Reading an antibody interface on a helix-hairpin-helix domain

The binder covers two loops and the neighbouring helical surface of a helix-hairpin-helix DNA-binding motif class 1 domain-containing protein from Streptococcaceae. The binder is an antibody Fv, numbered sequentially along its heavy and light chains. All structures and binding outcomes here come from computation, and none from measurement.

Target sequence: MRLTSTTGKLNINKASLSELQEISGIGAKRAQDIIDTRDSRGGFKKLEDLKEVSGIGEKTLERLKEAIRLD

Starting design: VH: EVQLVESGGGLVQPGGSLRLSCVASGFTISSYDMNWVRQAPGKGLEWLSYINRNGVSIYYADSVKGRFTISRDNAKNSMYLQMNSLRAEDTAVYYCVRERQYDDEDGDPGSFYSWGQGTLVTVSS VL: DIVMTQSPLSLPVTPGEPASISCRSSQSIGFFGETEFDWYLQKPGQSPQLLIYLVSNKHSGVPDRFSGSGSGTDFTLKISRVEAEDVGVYYCMQYFNTNTFGQGTRLEIK

Each variant is compared with the template, the best design so far, and its mutation is kept only if predicted binding improves. Residues marked heavy or light, and all mutated positions, belong to the antibody; the others belong to the target.

1. Problem: Light Asn97, in CDR-L3, only grazes Ala28 and Lys29. Judge the Asn97Asp variant: does predicted binding drop? Solution: Yes, it drops, and the variant has no reliable pose. An acid might seem to suit Lys29, and such marginal contacts do not explain the loss.

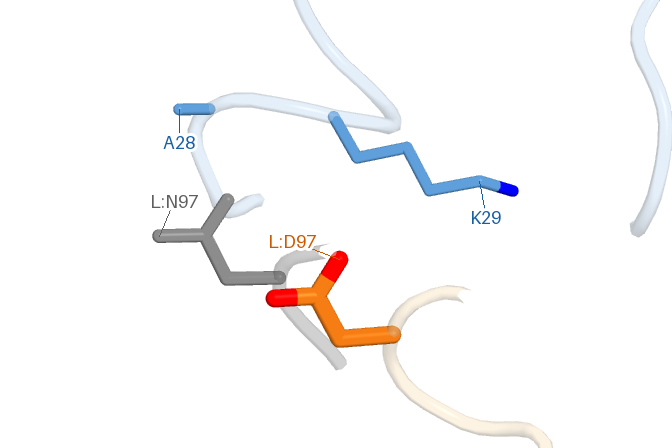
Light Asn97Asp beside Ala28 and Lys29, with the old side chain gray, the new one orange and target residues blue. Each close-up shows one of several predicted models, with close polar atoms joined by dashes; the text goes by what most predictions agree on, which may be fewer bonds.

2. Problem: Light Phe32, in CDR-L1, rests against Gly25, Ile26, Thr60, Arg63 and Leu64. What would you expect Phe32Leu to do to binding? Solution: Probably weaken it. The model cannot place this variant with confidence. Leucine stays hydrophobic but may be a poor substitute for a flat ring.

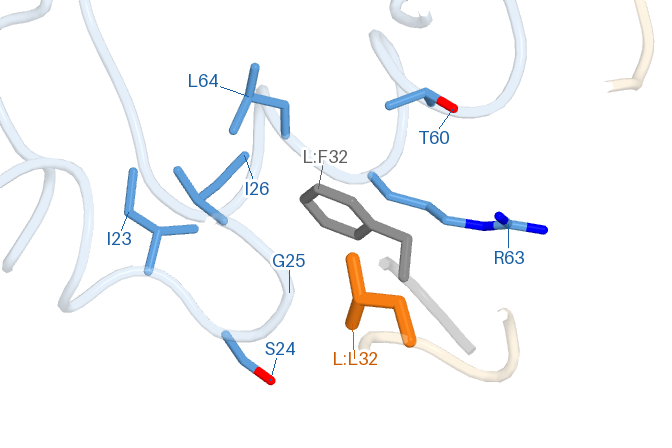
Light Phe32Leu, laid onto the earlier pose, near Gly25, Ile26, Thr60, Arg63 and Leu64.

3. Problem: Light Phe96, in CDR-L3, lies against Ile26 and Gly27. If we introduce Phe96Leu, does computed binding go down? Solution: Yes, it falls, and the pose is uncertain. Glycine leaves the loop backbone exposed, and a phenyl ring probably covers it better than branched leucine.

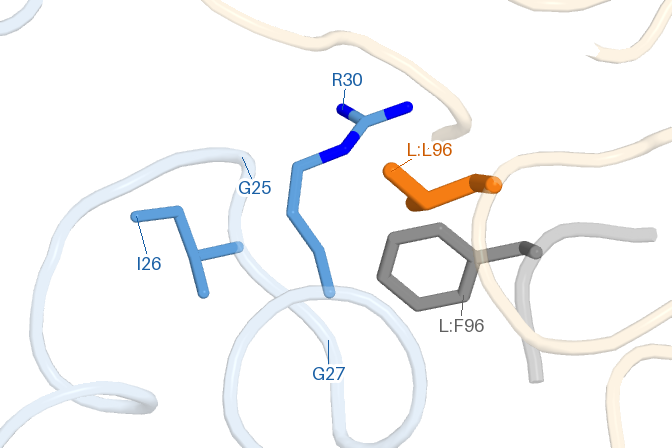
Light Phe96Leu near Gly25, Ile26, Gly27 and Arg30.

4. Problem: Heavy Asp104, in CDR-H3, makes a backbone-to-backbone hydrogen bond with Glu58. For Asp104Gln, which way does predicted binding move? Solution: Downward, with no dependable pose. Glutamine could make the same backbone bond, so that contact does not account for the result.

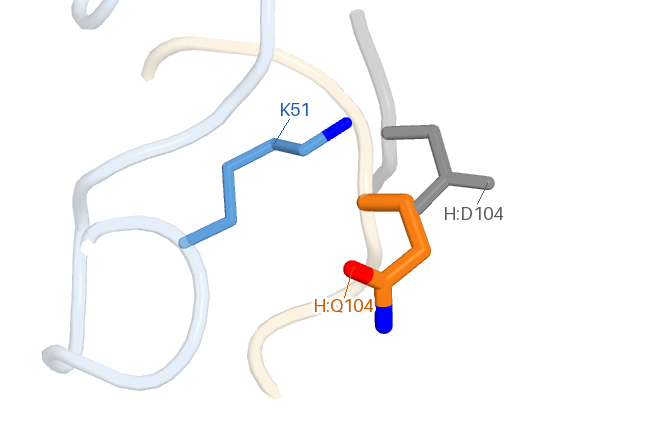
Heavy Asp104Gln near Lys51.

5. Problem: Heavy Ser57, in CDR-H2, nestles against the target's Asp33 and Asp36 and hydrogen-bonds to both. Judge Ser57Asp: does modelled binding drop? Solution: Yes, it drops, and no convincing pose emerges. Replacing a hydroxyl donor with a carboxylate beside two acids probably turns attraction into repulsion.

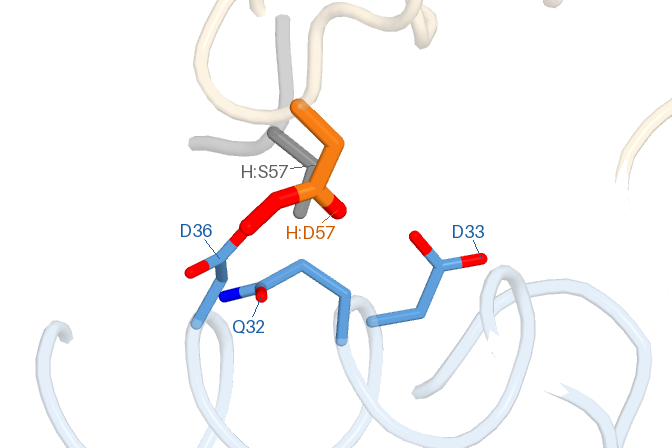
Heavy Ser57Asp near the target's Gln32, Asp33 and Asp36.

6. Problem: Heavy Pro109, in CDR-H3, touches Gly55. What would you expect Pro109Tyr to do to binding, if anything? Solution: Probably next to nothing, so the template stays. Tyrosine finds no lasting contact. Hydrogen bonds from heavy Arg53 to Ser54 and heavy Asp106 to the Thr60 backbone disappear, as does light Phe32's contact with Ile26, suggesting that these are not decisive.

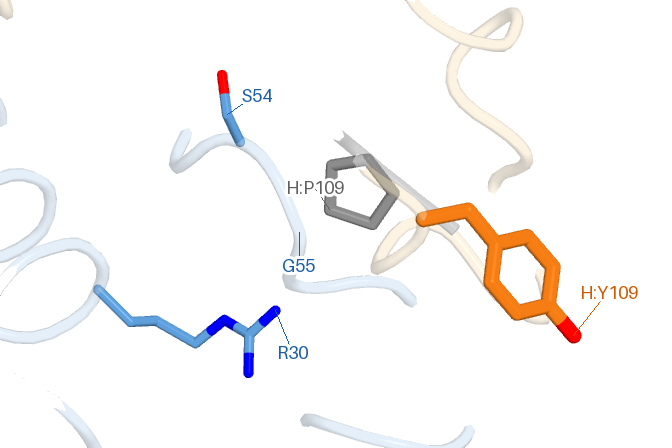
Heavy Pro109Tyr near Arg30, Ser54 and Gly55.

7. Problem: Heavy Tyr59, in CDR-H2, leans on Lys29 and Gln32 and hydrogen-bonds to the side chain and backbone of the target's Asp33. With Tyr59Phe, does predicted binding go down? Solution: Yes, it declines, and the placement is doubtful. Only the hydroxyl is removed, so a polar group probably matters here.

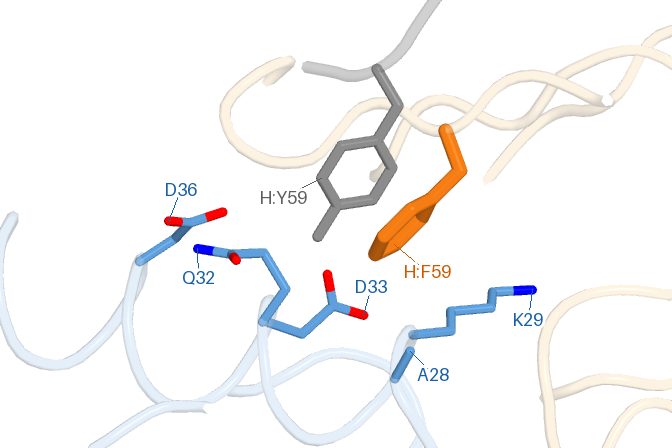
Heavy Tyr59Phe near the target's Lys29, Gln32, Asp33 and Asp36.

8. Problem: Heavy Tyr59 still meets Lys29, Gln32 and the target's Asp33. For Tyr59Glu, what is the direction of any computed change in binding? Solution: There is no clear change, and tyrosine stays. Glutamate sits close to the like charge of the target's Asp33, so the contacts leave this tolerance unexplained.

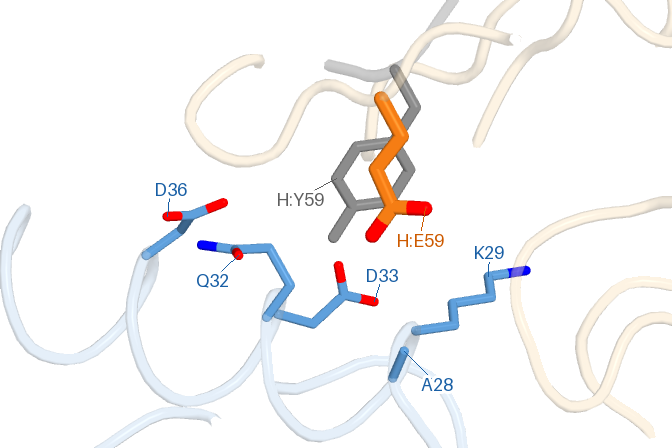
Heavy Tyr59Glu near the target's Lys29, Gln32, Asp33 and Asp36.

9. Problem: Start again from heavy Tyr59, with the same three partners. Judge Tyr59Arg: does predicted binding drop? Solution: No, it climbs, and this variant becomes the template. Arginine forms salt bridges with the target's Asp33 and Asp36, lies along Gln32 and hydrogen-bonds to its backbone. The bridges probably help, though glutamate's tolerance shows that charge is not everything. Elsewhere, heavy Tyr50 and heavy Asp33 approach the target's Asp33, the latter bringing like charges together. Light Phe32 trades Ile26 for a backbone bond to Ser24, while heavy Arg53 loses Ser54 and light Phe31 loses Arg30.

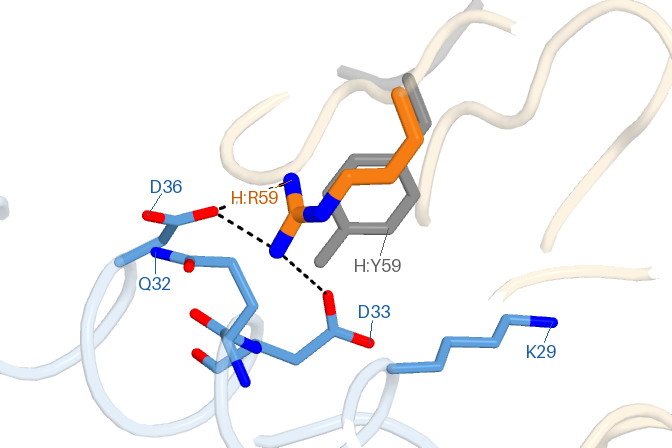
Heavy Tyr59Arg near the target's Lys29, Gln32, Asp33 and Asp36.

10. Problem: Heavy Tyr102, in CDR-H3, now hydrogen-bonds to the Lys51 backbone and touches Gly55. What would you expect of Tyr102Asn? Solution: Probably little change in binding, and it is not kept. Asparagine holds no persistent contact. New contacts may compensate: heavy Arg53 bonds to the Lys51 backbone, heavy Asp33 pairs with Arg30, and light Glu34 meets Gly25.

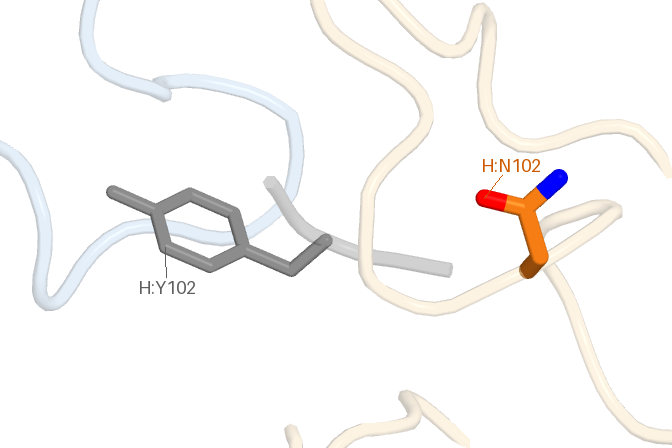
Heavy Tyr102Asn, with the old binder laid onto the new pose and no target residue close enough to draw.

11. Problem: Light Phe96 covers Gly27 and shares a backbone hydrogen bond with Ala28. If we introduce Phe96Trp, does modelled binding go down? Solution: Yes, it drops. Tryptophan rests on Gln21 and Ala28 instead. Heavy Arg53 gains contacts, but light Phe32 shifts toward Glu22, light Asn97 leaves Ala28, and heavy Tyr50 leaves the target's Asp33. Since leucine also loses, this site seems to suit phenylalanine's size and shape.

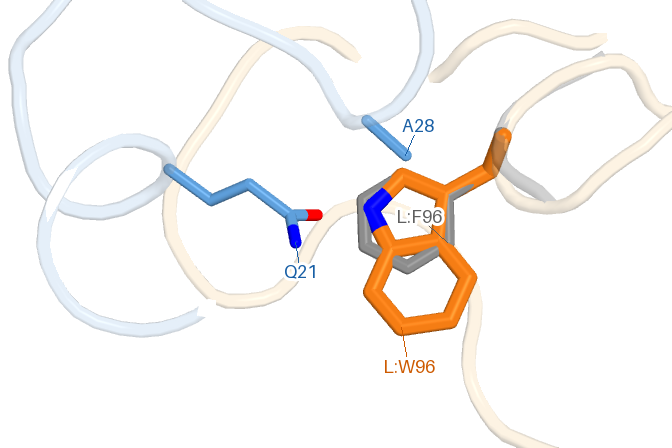
Light Phe96Trp near Gln21 and Ala28, with the old binder laid onto the new pose.

12. Problem: Heavy Ser57 keeps its hydrogen bonds to the target's Asp33 and Asp36. For Ser57Tyr, which way does predicted binding move? Solution: Sharply downward, with no trustworthy pose. Tyrosine retains a hydroxyl, but its ring probably cannot fit where serine tucks against the helix.

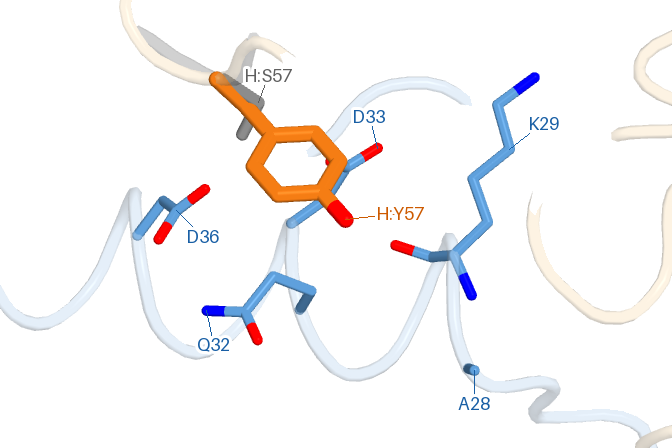
Heavy Ser57Tyr, laid onto the earlier pose, near the target's Gln32, Asp33 and Asp36.

13. Problem: Heavy Ser57 bonds to those same acids, now alongside heavy Arg59. Judge Ser57Asp in this template: does computed binding drop? Solution: Yes, steeply, and the pose is again unresolved. The nearby arginine apparently cannot offset an added acid here.

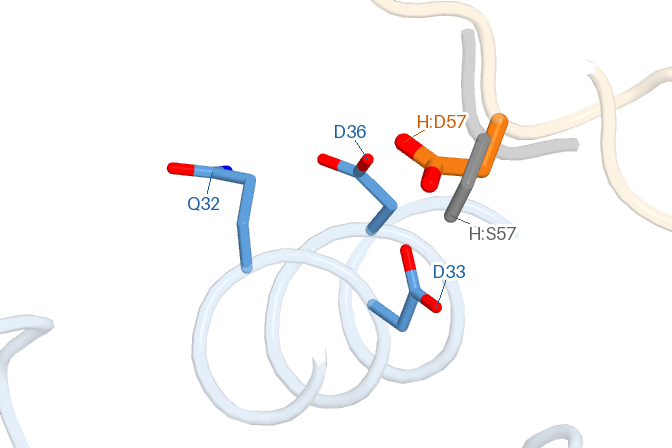
Heavy Ser57Asp, laid onto the earlier pose, near the target's Gln32, Asp33 and Asp36.

14. Problem: Light Phe32 now sits on Ser24, with a backbone hydrogen bond to it. What would you expect Phe32His to do to binding? Solution: Probably very little, so phenylalanine stays. Histidine still rests on Ser24 without that bond, and heavy Arg53 gains one to the Lys51 backbone. A flat ring may be enough, although leucine was tried in a different template.

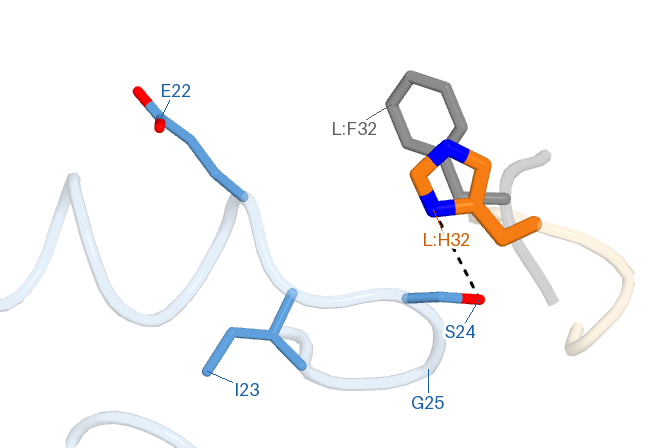
Light Phe32His near Glu22, Ile23, Ser24 and Gly25.

15. Problem: Heavy Arg53, in CDR-H2, hydrogen-bonds to the Glu52 backbone. With Arg53Tyr, does predicted binding go down? Solution: No, it rises greatly, and the new template carries heavy Arg53Tyr/Tyr59Arg. Tyrosine keeps the bond to Glu52, and heavy Asp33 no longer crowds the target's Asp33. That relief may help, as may a stiffer, neutral side chain near Lys51, but the contacts hardly explain so large a gain.

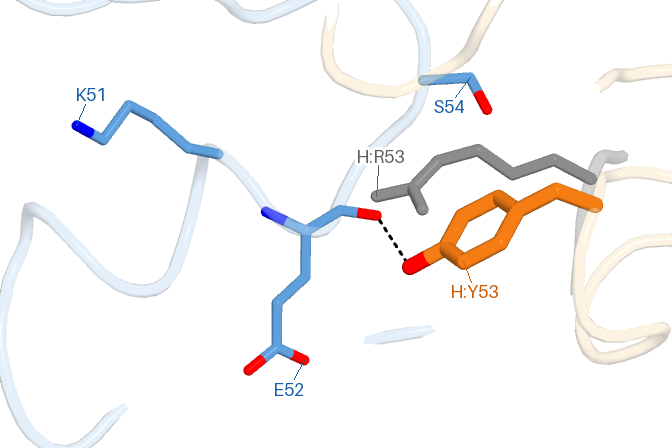
Heavy Arg53Tyr near Lys51, Glu52 and Ser54.

16. Problem: Heavy Tyr102 rests on Ser54 in this template. For Tyr102Asn, what is the direction of any modelled change in binding? Solution: No real change, and the template stands. Asparagine merely brushes Lys51, Val53, Ser54 and Gly55, while heavy Asp104 regains its backbone bond with Glu58. The ring seems dispensable in both settings.

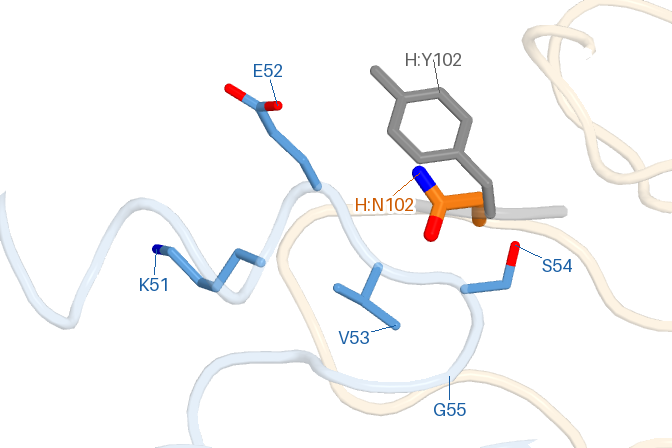
Heavy Tyr102Asn near Lys51, Val53, Ser54 and Gly55.

17. Problem: Heavy Arg59 lies along Gln32 and forms salt bridges with the target's Asp33 and Asp36. Judge Arg59Tyr: does predicted binding drop? Solution: Yes, it drops, so arginine stays. Tyrosine touches Ala28 and Gln32 but cannot form the bridges. Heavy Ser57 settles against the target's Asp33, while heavy Arg100 and heavy Tyr102 leave Ser54 and light Asn97 leaves Ala28. Arginine thus appears to contribute even with heavy Tyr53 present.

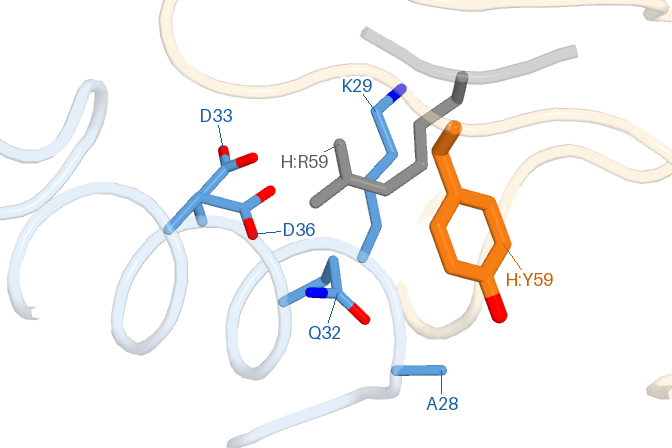
Heavy Arg59Tyr near the target's Ala28, Gln32, Asp33 and Asp36.

The best design overall carries heavy Arg53Tyr/Tyr59Arg. It is predicted to bind far better than the start, with moderate confidence in its modelled interface.

Final design: VH: EVQLVESGGGLVQPGGSLRLSCVASGFTISSYDMNWVRQAPGKGLEWLSYINYNGVSIRYADSVKGRFTISRDNAKNSMYLQMNSLRAEDTAVYYCVRERQYDDEDGDPGSFYSWGQGTLVTVSS VL: DIVMTQSPLSLPVTPGEPASISCRSSQSIGFFGETEFDWYLQKPGQSPQLLIYLVSNKHSGVPDRFSGSGSGTDFTLKISRVEAEDVGVYYCMQYFNTNTFGQGTRLEIK

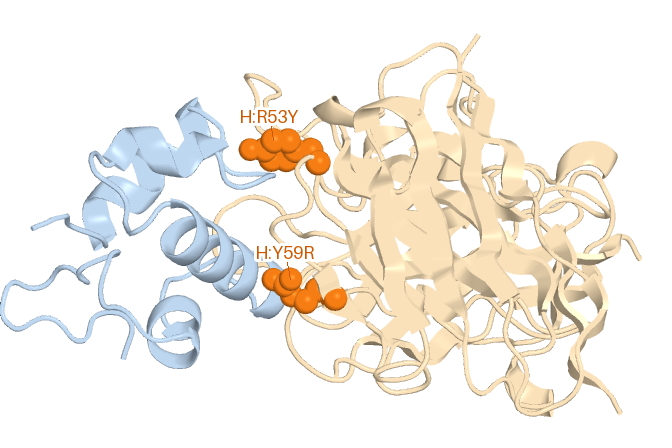
The whole final complex, with the target pale blue, the binder pale orange and the side chains that differ from the start as orange spheres.

The predictions favor an interface built around CDR-H2. The target's Asp33 and Asp36 are best met by a small, neutral hydrogen-bond donor at heavy 57 and a long, positive arginine at heavy 59. The Glu52 backbone is better served by tyrosine than arginine at heavy 53. On the light chain, they favor phenylalanine at 96 over Gly27, and a flat ring at 32 beside Ser24. Heavy Tyr50 and Glu99 meet Lys29, heavy Asp33 bonds to Ser54, and heavy Val56 touches Asp36 and Ser40, though none of these is tested by mutation.

The predictions argue against an acid or a bulky ring at heavy 57, phenylalanine at heavy 59, leucine at light 32, and leucine or tryptophan at light 96. Light Asn97Asp and heavy Asp104Gln are also disfavored, for unclear reasons, whereas heavy 102 and 109 tolerate the substitutions tried.